# Fitting a nanobody to ferrous iron transport protein A

How does a binder grip a surface that mixes oily side chains, long charged arginines and glycines with no side chain at all? Apolar groups favor burial, charges need water or a partner, and exposed backbone asks for well-aimed hydrogen bonds. This site on an archaeal ferrous iron transport protein A presents all three problems at once.

Target sequence: MNPTVQPKSRRYLSIVKDGEEVVVKSVEGGRNVNRRLRELGIGIGSRIRVIQNTGGPVIIEVDDSRMGLGRGVASKIIVE

Starting nanobody: QVQLQESGGGLVAAGGSLRLSCAASGNTFSDYYMGWYRQAPGKERELVASILGNVLINYADSVKGRFTISRDNAKNTVYLAMASLKPEDTAVYYCAAEYVADGFTNKMTREKVDYWGQGTQVTVSS

A model of the two together, with the target as the first chain:
């Protein structure tokens, strides 16, 4: 991956507001985190709708199923 | 550390209603998946209802339509409103908390519960 890309334009799932729909661009948590998320249907290209992001876990909807992401996990998922 | 204290249990006639409350101590209540479990004599502790945020809610099939879980993060409290009670709802009801800040989940499981309350007895007479 490109080590010279400046990260300051990155948008993390942890700041996406209620009702927004976003697409997963990448995950910073390494291979194990990526594998565990994919087992729940979350990977690069996944379309995610944020249902609630009000300070606690981020509640998302993927393929009509809801799940909660702790803020530590949500802050590692880059979206566009 | 989180301490959980249930209240609102008691004896009630079949068809009646009760409202359980669970007060949580400690910080970061909003980071917890909260739930109610119950255990009847000779049976395993089973999930009744769970809630994460205000929008990720699950119920056991046996209570759906009769029980409502809710939470008030400003008061660090989770509730279980129980209506149309049946003798088979007789059990000790336990408040449960699962920390979610560094993980992800789509349902609460007993093995992931970090903190339990002491329980409150609900007895439904026929």
């Amino acid at each position: 991956m490109n080590p010279t890309v400046q990260p300051k334009s990155r948008r993390y799932l942890s700041i996406v507001k209620d009702g927004e729909e976003v697409v997963v661009k990448s995950v910073e948590g390494g291979r194990n985190v990526n594998r565990r998320l994919r087992e729940l249907g979350i990977g690069i290209g996944s379309r995610i709708r944020v249902i609630q992001n009000t300070g606690g876990p981020v509640i998302i909807e993927v393929d009509d199923s809801r799940m909660g992401l702790g803020r530590g996990v949500a802050s590692k998922i880059i979206v566009e | 550390q989180v301490q959980l204290q249930e209240s609102g249990g008691g004896l009630v006639a079949a068809g009646g209603s009760l409202r359980l409350s669970c007060a949580a101590s400690g910080n970061t209540f909003s980071d917890y998946y909260m739930g109610w479990y119950r255990q009847a004599p000779g049976k395993e502790r089973e999930l009744v209802a769970s809630i994460l945020g205000n929008v990720l809610i699950n119920y056991a099939d046996s209570v759906k339509g009769r029980f409502t879980i809710s939470r008030d993060n400003a008061k660090n409290t989770v509730y279980l409103a129980m209506a149309s009670l049946k003798p088979e709802d007789t059990a000790v009801y336990y408040c449960a908390a699962e920390y979610v800040a560094d993980g992800f989940t789509n349902k609460m499981t007993r093995e992931k519960v970090d903190y339990w309350g002491q329980g409150t007895q609900v007895t439904v007479s026929s």

Numbering runs sequentially along each chain, without an antibody scheme. Every structure and binding verdict here comes from computation, not experiment.

At the start, the binder's CDR2 loop lies against target residues including Pro57, Ile59 and Met67. Its CDR3 loop hydrogen-bonds to the target backbone around Gly70 and sets Phe104 against a largely apolar helical patch. Each candidate adds mutations to the working design, the best sequence so far.

## 1. p.Ser30Tyr and p.Leu56Gln

The complex with p.Ser30Tyr and p.Leu56Gln is predicted to be far looser than with the starting design, which stays the working design. In CDR1, Tyr30 only grazes the target's glycine loop, much as serine does. In CDR2, Gln56 keeps leucine's contact with target Arg66 but loses Met67. A polar amide may be a poor partner for methionine, though either mutation could be responsible.

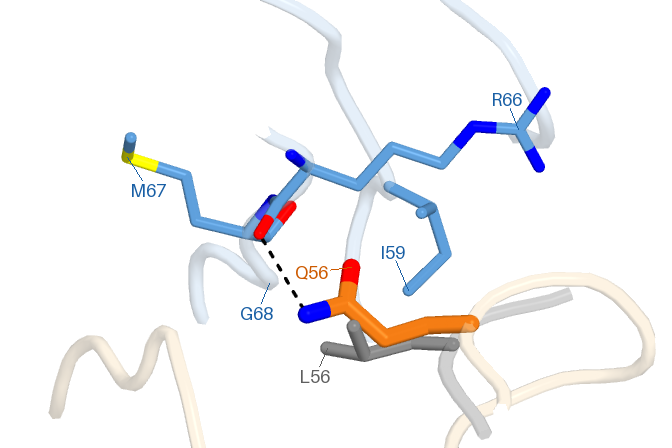
The p.Leu56Gln site, with the old side chain in gray, the new one in orange and target Ile59, Arg66, Met67 and Gly68 in blue. Each close-up shows one of several predicted models, with close polar atoms joined by dashes; the text counts only contacts that most of the models share.

## 2. p.Leu52Ile and p.Gly53Pro

The variant with p.Leu52Ile and p.Gly53Pro is expected to bind much less tightly than the working design and is dropped. Originally, Leu52 rests on target Pro57 and Ile59, while Gly53 skims target Gln52. The mutant cannot be placed reliably. Both replacements restrict the backbone, which might distort CDR2.

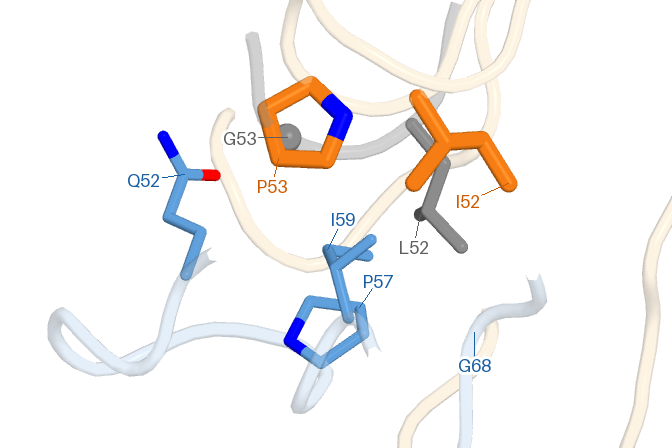
The p.Leu52Ile and p.Gly53Pro sites beside target Gln52, Pro57 and Ile59.

## 3. p.Ser30Lys and p.Phe104Ile

With p.Ser30Lys and p.Phe104Ile, predicted binding improves, and both enter the working design. Lys30 lies against target Gly55 and Gly56, a loop that serine hardly reaches. Ile104 meets the same target residues as phenylalanine: Arg36, Leu37, Leu40, Leu69 and Val73. This patch thus accommodates a smaller aliphatic group, although the credit cannot be divided between the mutations.

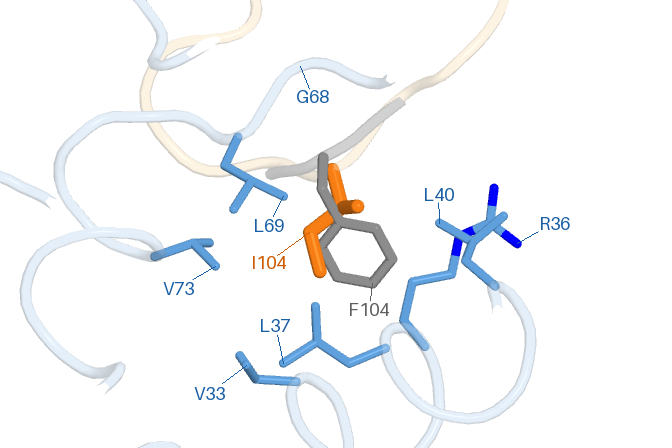
The p.Phe104Ile site among target Arg36, Leu37, Leu40, Leu69 and Val73.

## 4. p.Lys30Ser and p.Gly103Trp

Carrying p.Lys30Ser and p.Gly103Trp, the binder is a comparable predicted hit to the working design, so neither is kept. Ser30 loosens the contact with the target's glycine loop, and binder Leu56 leaves target Ile59. Trp103 retains glycine's backbone hydrogen bond to target Gly70 and adds contact with Asn32, Val33 and Arg36. Gains and losses may cancel.

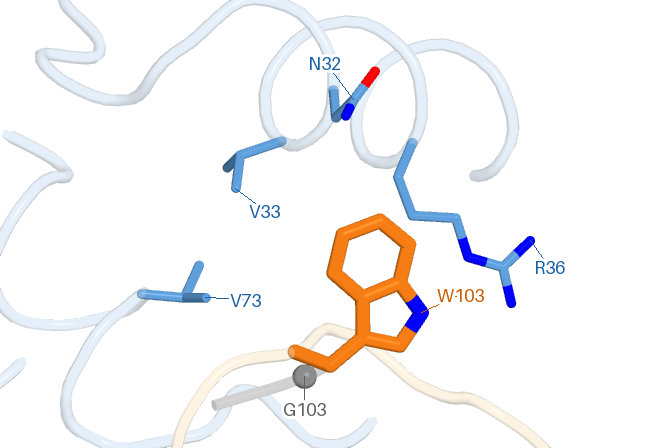
The p.Gly103Trp site near target Asn32, Val33 and Arg36.

## 5. p.Gly53Val and p.Gly103Tyr

The complex bearing p.Gly53Val and p.Gly103Tyr is likely looser in the model, and the working design stands. Tyr103 keeps the backbone bond to target Gly70 without adding packing. Val53 gains contact with target Gln52, Pro57 and Ile59, but neighboring binder Asn54 loses its backbone hydrogen bond to Gln52. Filling the space beside glycine may nudge CDR2 out of position.

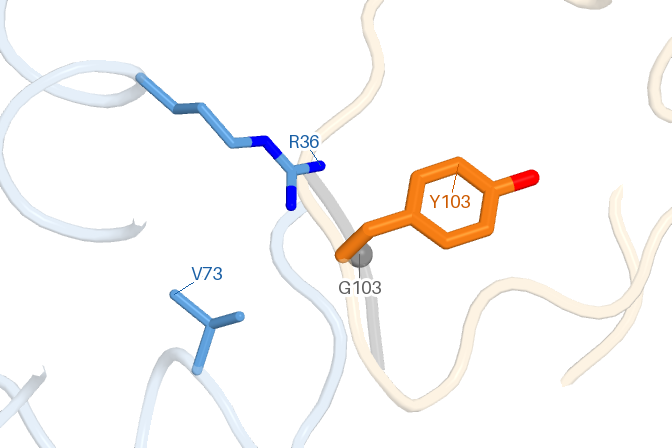
The p.Gly103Tyr site with target Arg36 and Val73.

## 6. p.Thr105Val

The p.Thr105Val variant is predicted to bind more tightly and becomes the working design. Both residues pair their backbone with target Gly68, but valine also presses against that glycine. The swap replaces a hydroxyl with a methyl at nearly constant size, suggesting that a compact apolar group suits this flat spot.

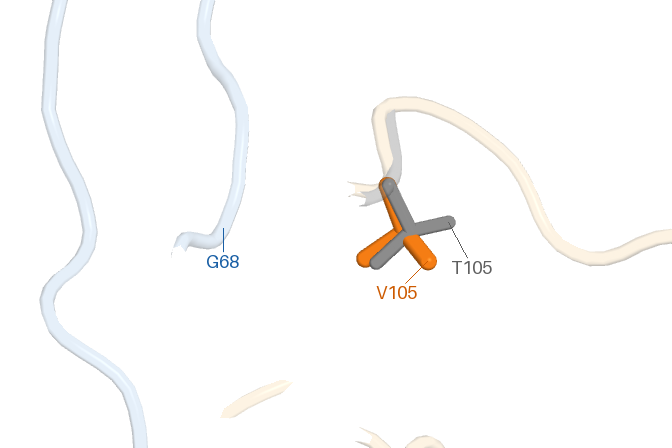
The p.Thr105Val site against target Gly68.

## 7. p.Asn54Gly

Computed binding holds about steady with p.Asn54Gly, which is not adopted. The hydrogen bond to target Gln52 comes from the binder's backbone and survives removal of the side chain, so the asparagine amide appears dispensable. Meanwhile, binder Lys30 trades a hydrogen bond to the backbone of target Thr54 for contact with Gly56.

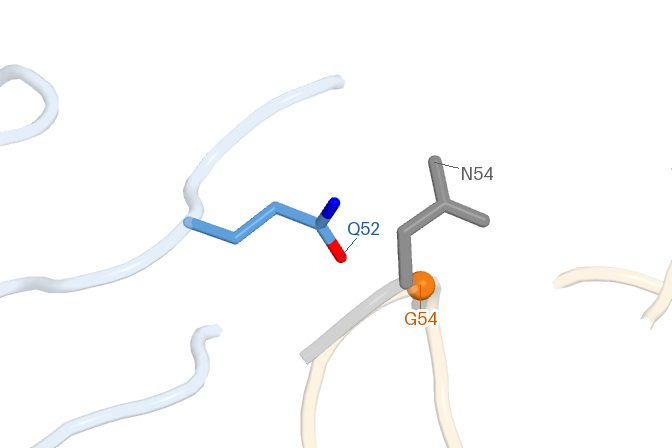
The p.Asn54Gly site next to target Gln52.

## 8. p.Leu52Ile and p.Lys112Ser

Combining p.Leu52Ile with p.Lys112Ser gives a far weaker predicted hit, and both are discarded. Ser112 removes a positive charge near target Arg36, which ought to ease repulsion, and Ile52 still touches target Pro57 and Ile59. However, binder Val55 loses its backbone bond to target Arg66, and Val105 no longer presses on target Gly68. Isoleucine branches closer to the backbone than leucine and may shift the loops, but the serine's effect is not separated.

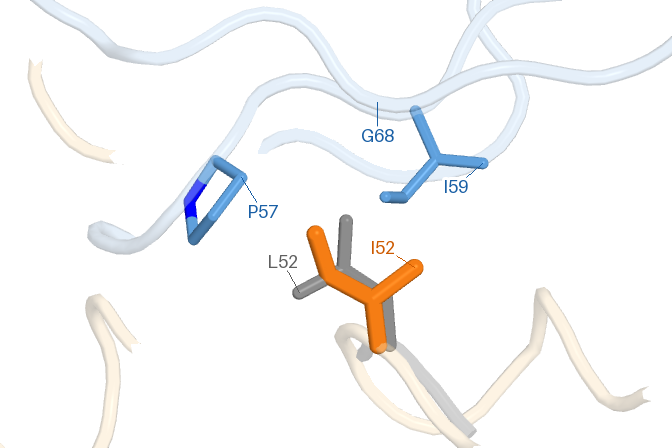
The p.Leu52Ile site with target Pro57, Ile59 and Gly68.

## 9. p.Val105Ile

With p.Val105Ile, the modelled complex is looser, so valine stays. Isoleucine makes the same backbone bond and packing contact with target Gly68, leaving the decline unexplained by contacts. There may simply be little room for another carbon.

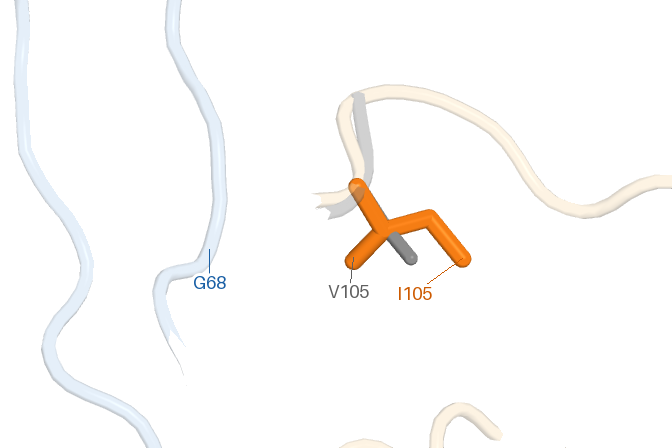
The p.Val105Ile site against target Gly68.

## 10. p.Val100Trp and p.Ala101Ser

The variant with p.Val100Trp and p.Ala101Ser is expected to bind far less tightly and is set aside. Trp100 keeps valine's contact with target Pro57 and extends over Gly70. Ser101, though, loses alanine's backbone bonds to target Arg71 and Gly72, and binder Ile104 loses its backbone bond to target Arg36. The bulky ring may pry CDR3 away, though serine could contribute.

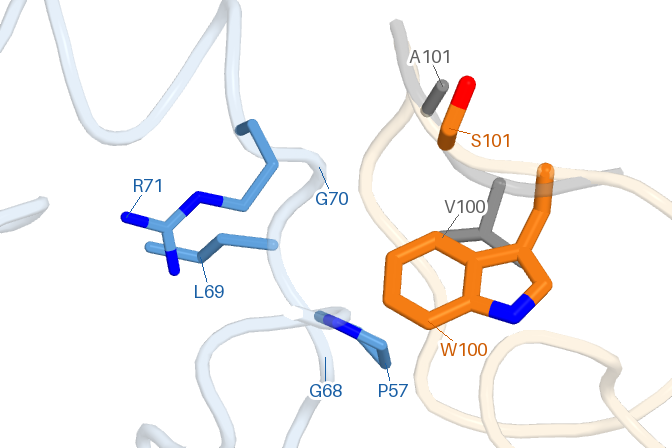
The p.Val100Trp and p.Ala101Ser sites near target Pro57, Gly70 and Arg71.

## 11. p.Asp102Phe and p.Ile104Arg

Predicted binding deteriorates sharply with p.Asp102Phe and p.Ile104Arg, leaving the working design unchanged. Arg104 abandons the apolar patch and instead pairs its backbone with target Gly68. Phe102 moves onto target Val33, Arg36, Leu37, Leu40 and Val73, whereas aspartate only brushes the target. Backbone bonds from binder Val55 to target Arg66 and from binder Ala101 to target Arg71 disappear. The loop seems to rearrange, plausibly because a positive charge is unwelcome among leucines and beside Arg36.

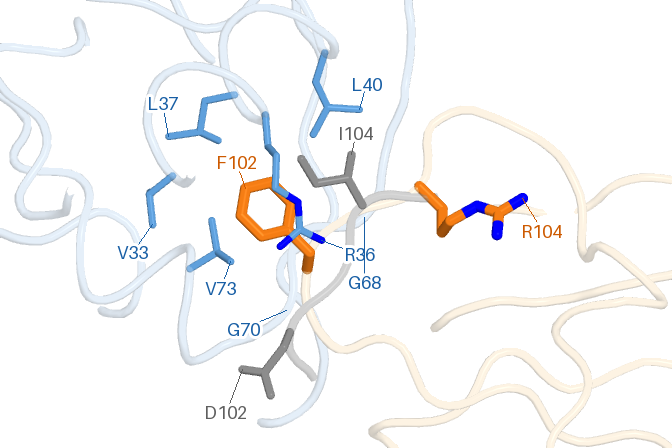
The p.Ile104Arg and p.Asp102Phe sites near target Arg36, Leu37, Leu40, Gly68 and Val73, with the old binder laid onto the new pose.

## 12. p.Ile104Tyr and p.Val105Asn

The binder with p.Ile104Tyr and p.Val105Asn is a much weaker hit by prediction and goes no further. Tyr104 leaves the apolar patch and takes over the backbone bond to target Gly68, while Asn105 retains only glancing contact. Binder Ala101 loses its bonds to target Arg71 and Gly72. Since phenylalanine fits at 104, ring size alone is an unlikely cause. Added polarity at either position may shift CDR3 out of register.

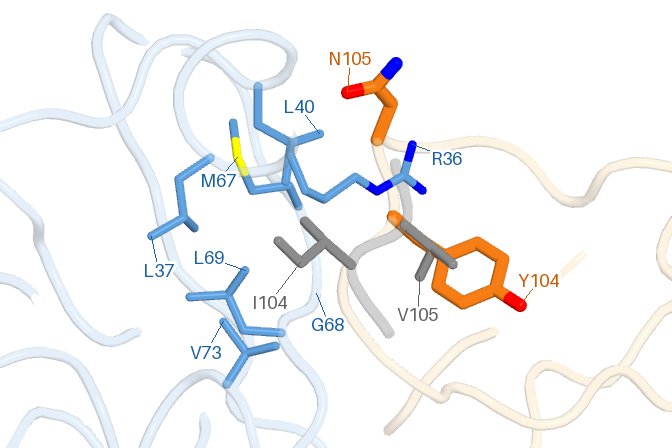
The p.Ile104Tyr and p.Val105Asn sites near target Leu37, Leu40, Gly68, Leu69 and Val73.

## 13. p.Leu52Pro and p.Ile104Val

The complex bearing p.Leu52Pro and p.Ile104Val is predicted to be far looser, and neither mutation is retained. No dependable binding arrangement emerges, so the new contacts are unknown. Proline could disrupt CDR2 where leucine meets target Pro57 and Ile59, and valine could underfill the helical patch.

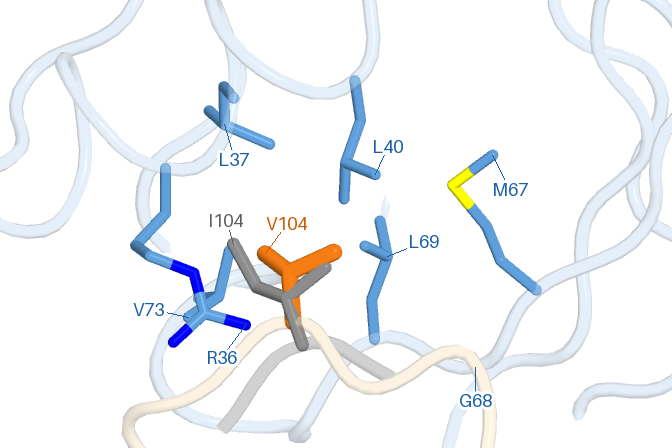
The p.Ile104Val site among target Arg36, Leu37, Leu40, Leu69 and Val73.

## 14. p.Leu52Thr

The p.Leu52Thr variant is computed to bind much less tightly and is rejected. Again the binder's placement is uncertain, this time after a single mutation. Threonine is shorter and more polar than leucine, and it branches near the backbone like isoleucine. Together, the results at this position suggest that target Pro57 and Ile59 favor leucine's particular shape.

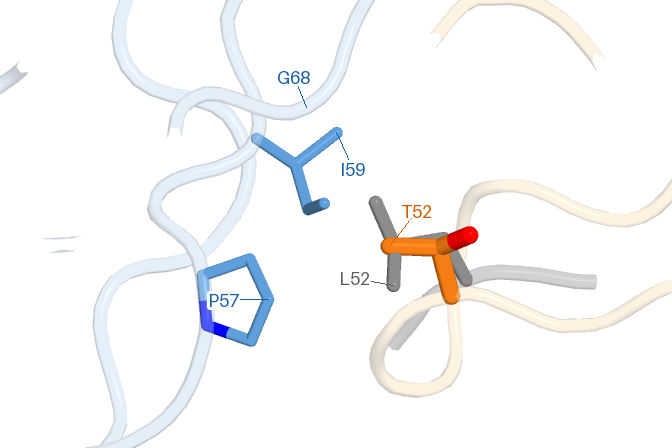
The p.Leu52Thr site with target Pro57, Ile59 and Gly68.

## 15. p.Thr28Asn and p.Val55Ala

Predicted binding improves with p.Thr28Asn and p.Val55Ala, and the working design takes both. Neither residue at CDR1 position 28 engages the target consistently. Ala55 gives up valine's contacts with target Ile51 and Gln52 but keeps Ile59 and the backbone bond to Arg66. Binder Lys30 also loses its bond to target Thr54. These losses do not explain the gain, though a smaller side chain might let CDR2 settle more comfortably.

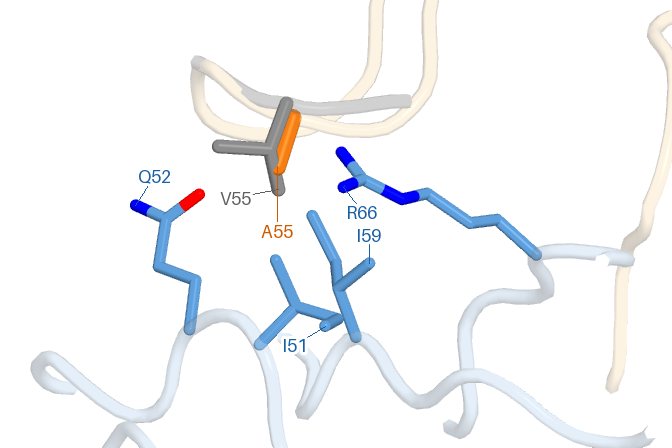
The p.Val55Ala site near target Ile51, Gln52, Ile59 and Arg66.

## 16. p.Ala101Gly and p.Arg110Leu

With p.Ala101Gly and p.Arg110Leu, the binder is a comparable predicted hit, and the working design stays. Position 110 has no lasting target contact either way. Gly101 loses alanine's backbone bonds to target Arg71 and Gly72, and binder Val100 loses its bond to target Gly70. A new hydrogen bond from binder Asp102 to the backbone of target Gly72 may compensate.

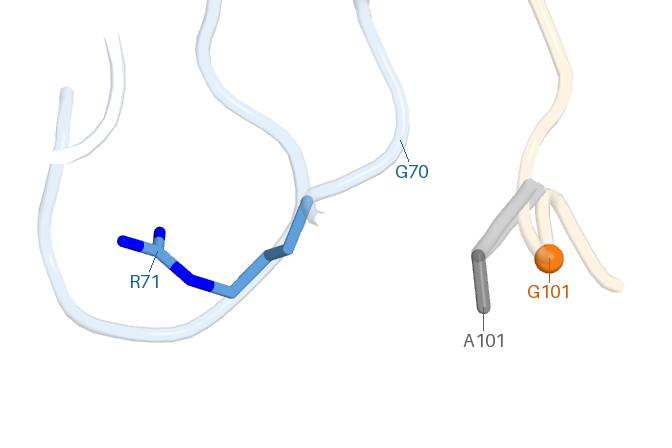
The p.Ala101Gly site beside target Gly70 and Arg71.

## What this target asks of a binder

The best design overall is candidate 15, carrying p.Thr28Asn, p.Ser30Lys, p.Val55Ala, p.Phe104Ile and p.Thr105Val. It is predicted to bind far better than the start, with a confidently modelled interface.

Final sequence: QVQLQESGGGLVAAGGSLRLSCAASGNNFKDYYMGWYRQAPGKERELVASILGNALINYADSVKGRFTISRDNAKNTVYLAMASLKPEDTAVYYCAAEYVADGIVNKMTREKVDYWGQGTQVTVSS

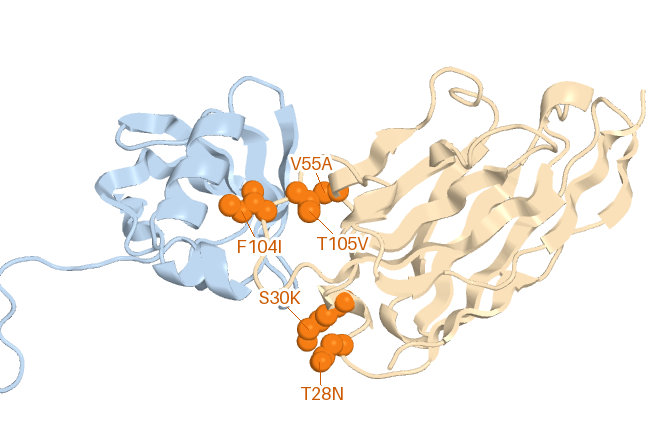
The final complex, with the target in pale blue, the binder in pale orange and side chains that differ from the start as orange spheres.

The predictions favor well-fitted apolar side chains on a framework of backbone hydrogen bonds. In CDR2, that means leucine at 52 against target Pro57 and Ile59, a small residue at 55, and probably glycine at 53 and leucine at 56. Position 54 contributes through its backbone. In CDR1, lysine at 30 reaches the target's glycine loop, though its own benefit is unproven.

In CDR3, the models favor an apolar residue such as isoleucine at 104 for the patch around target Leu37, Leu40 and Val73. At 105, valine does better against target Gly68 than either threonine or isoleucine. Val100, Ala101 and Gly103 pair their backbones with the target from Gly70 to Gly72, although 101 and 103 allow some variation.

The predictions argue against replacing Leu52. Paired mutations also suggest avoiding proline in CDR2, bulk at 100, and polar or charged groups at 104 and 105. Added contact tends not to pay when it costs the backbone bonds that hold the loops in place.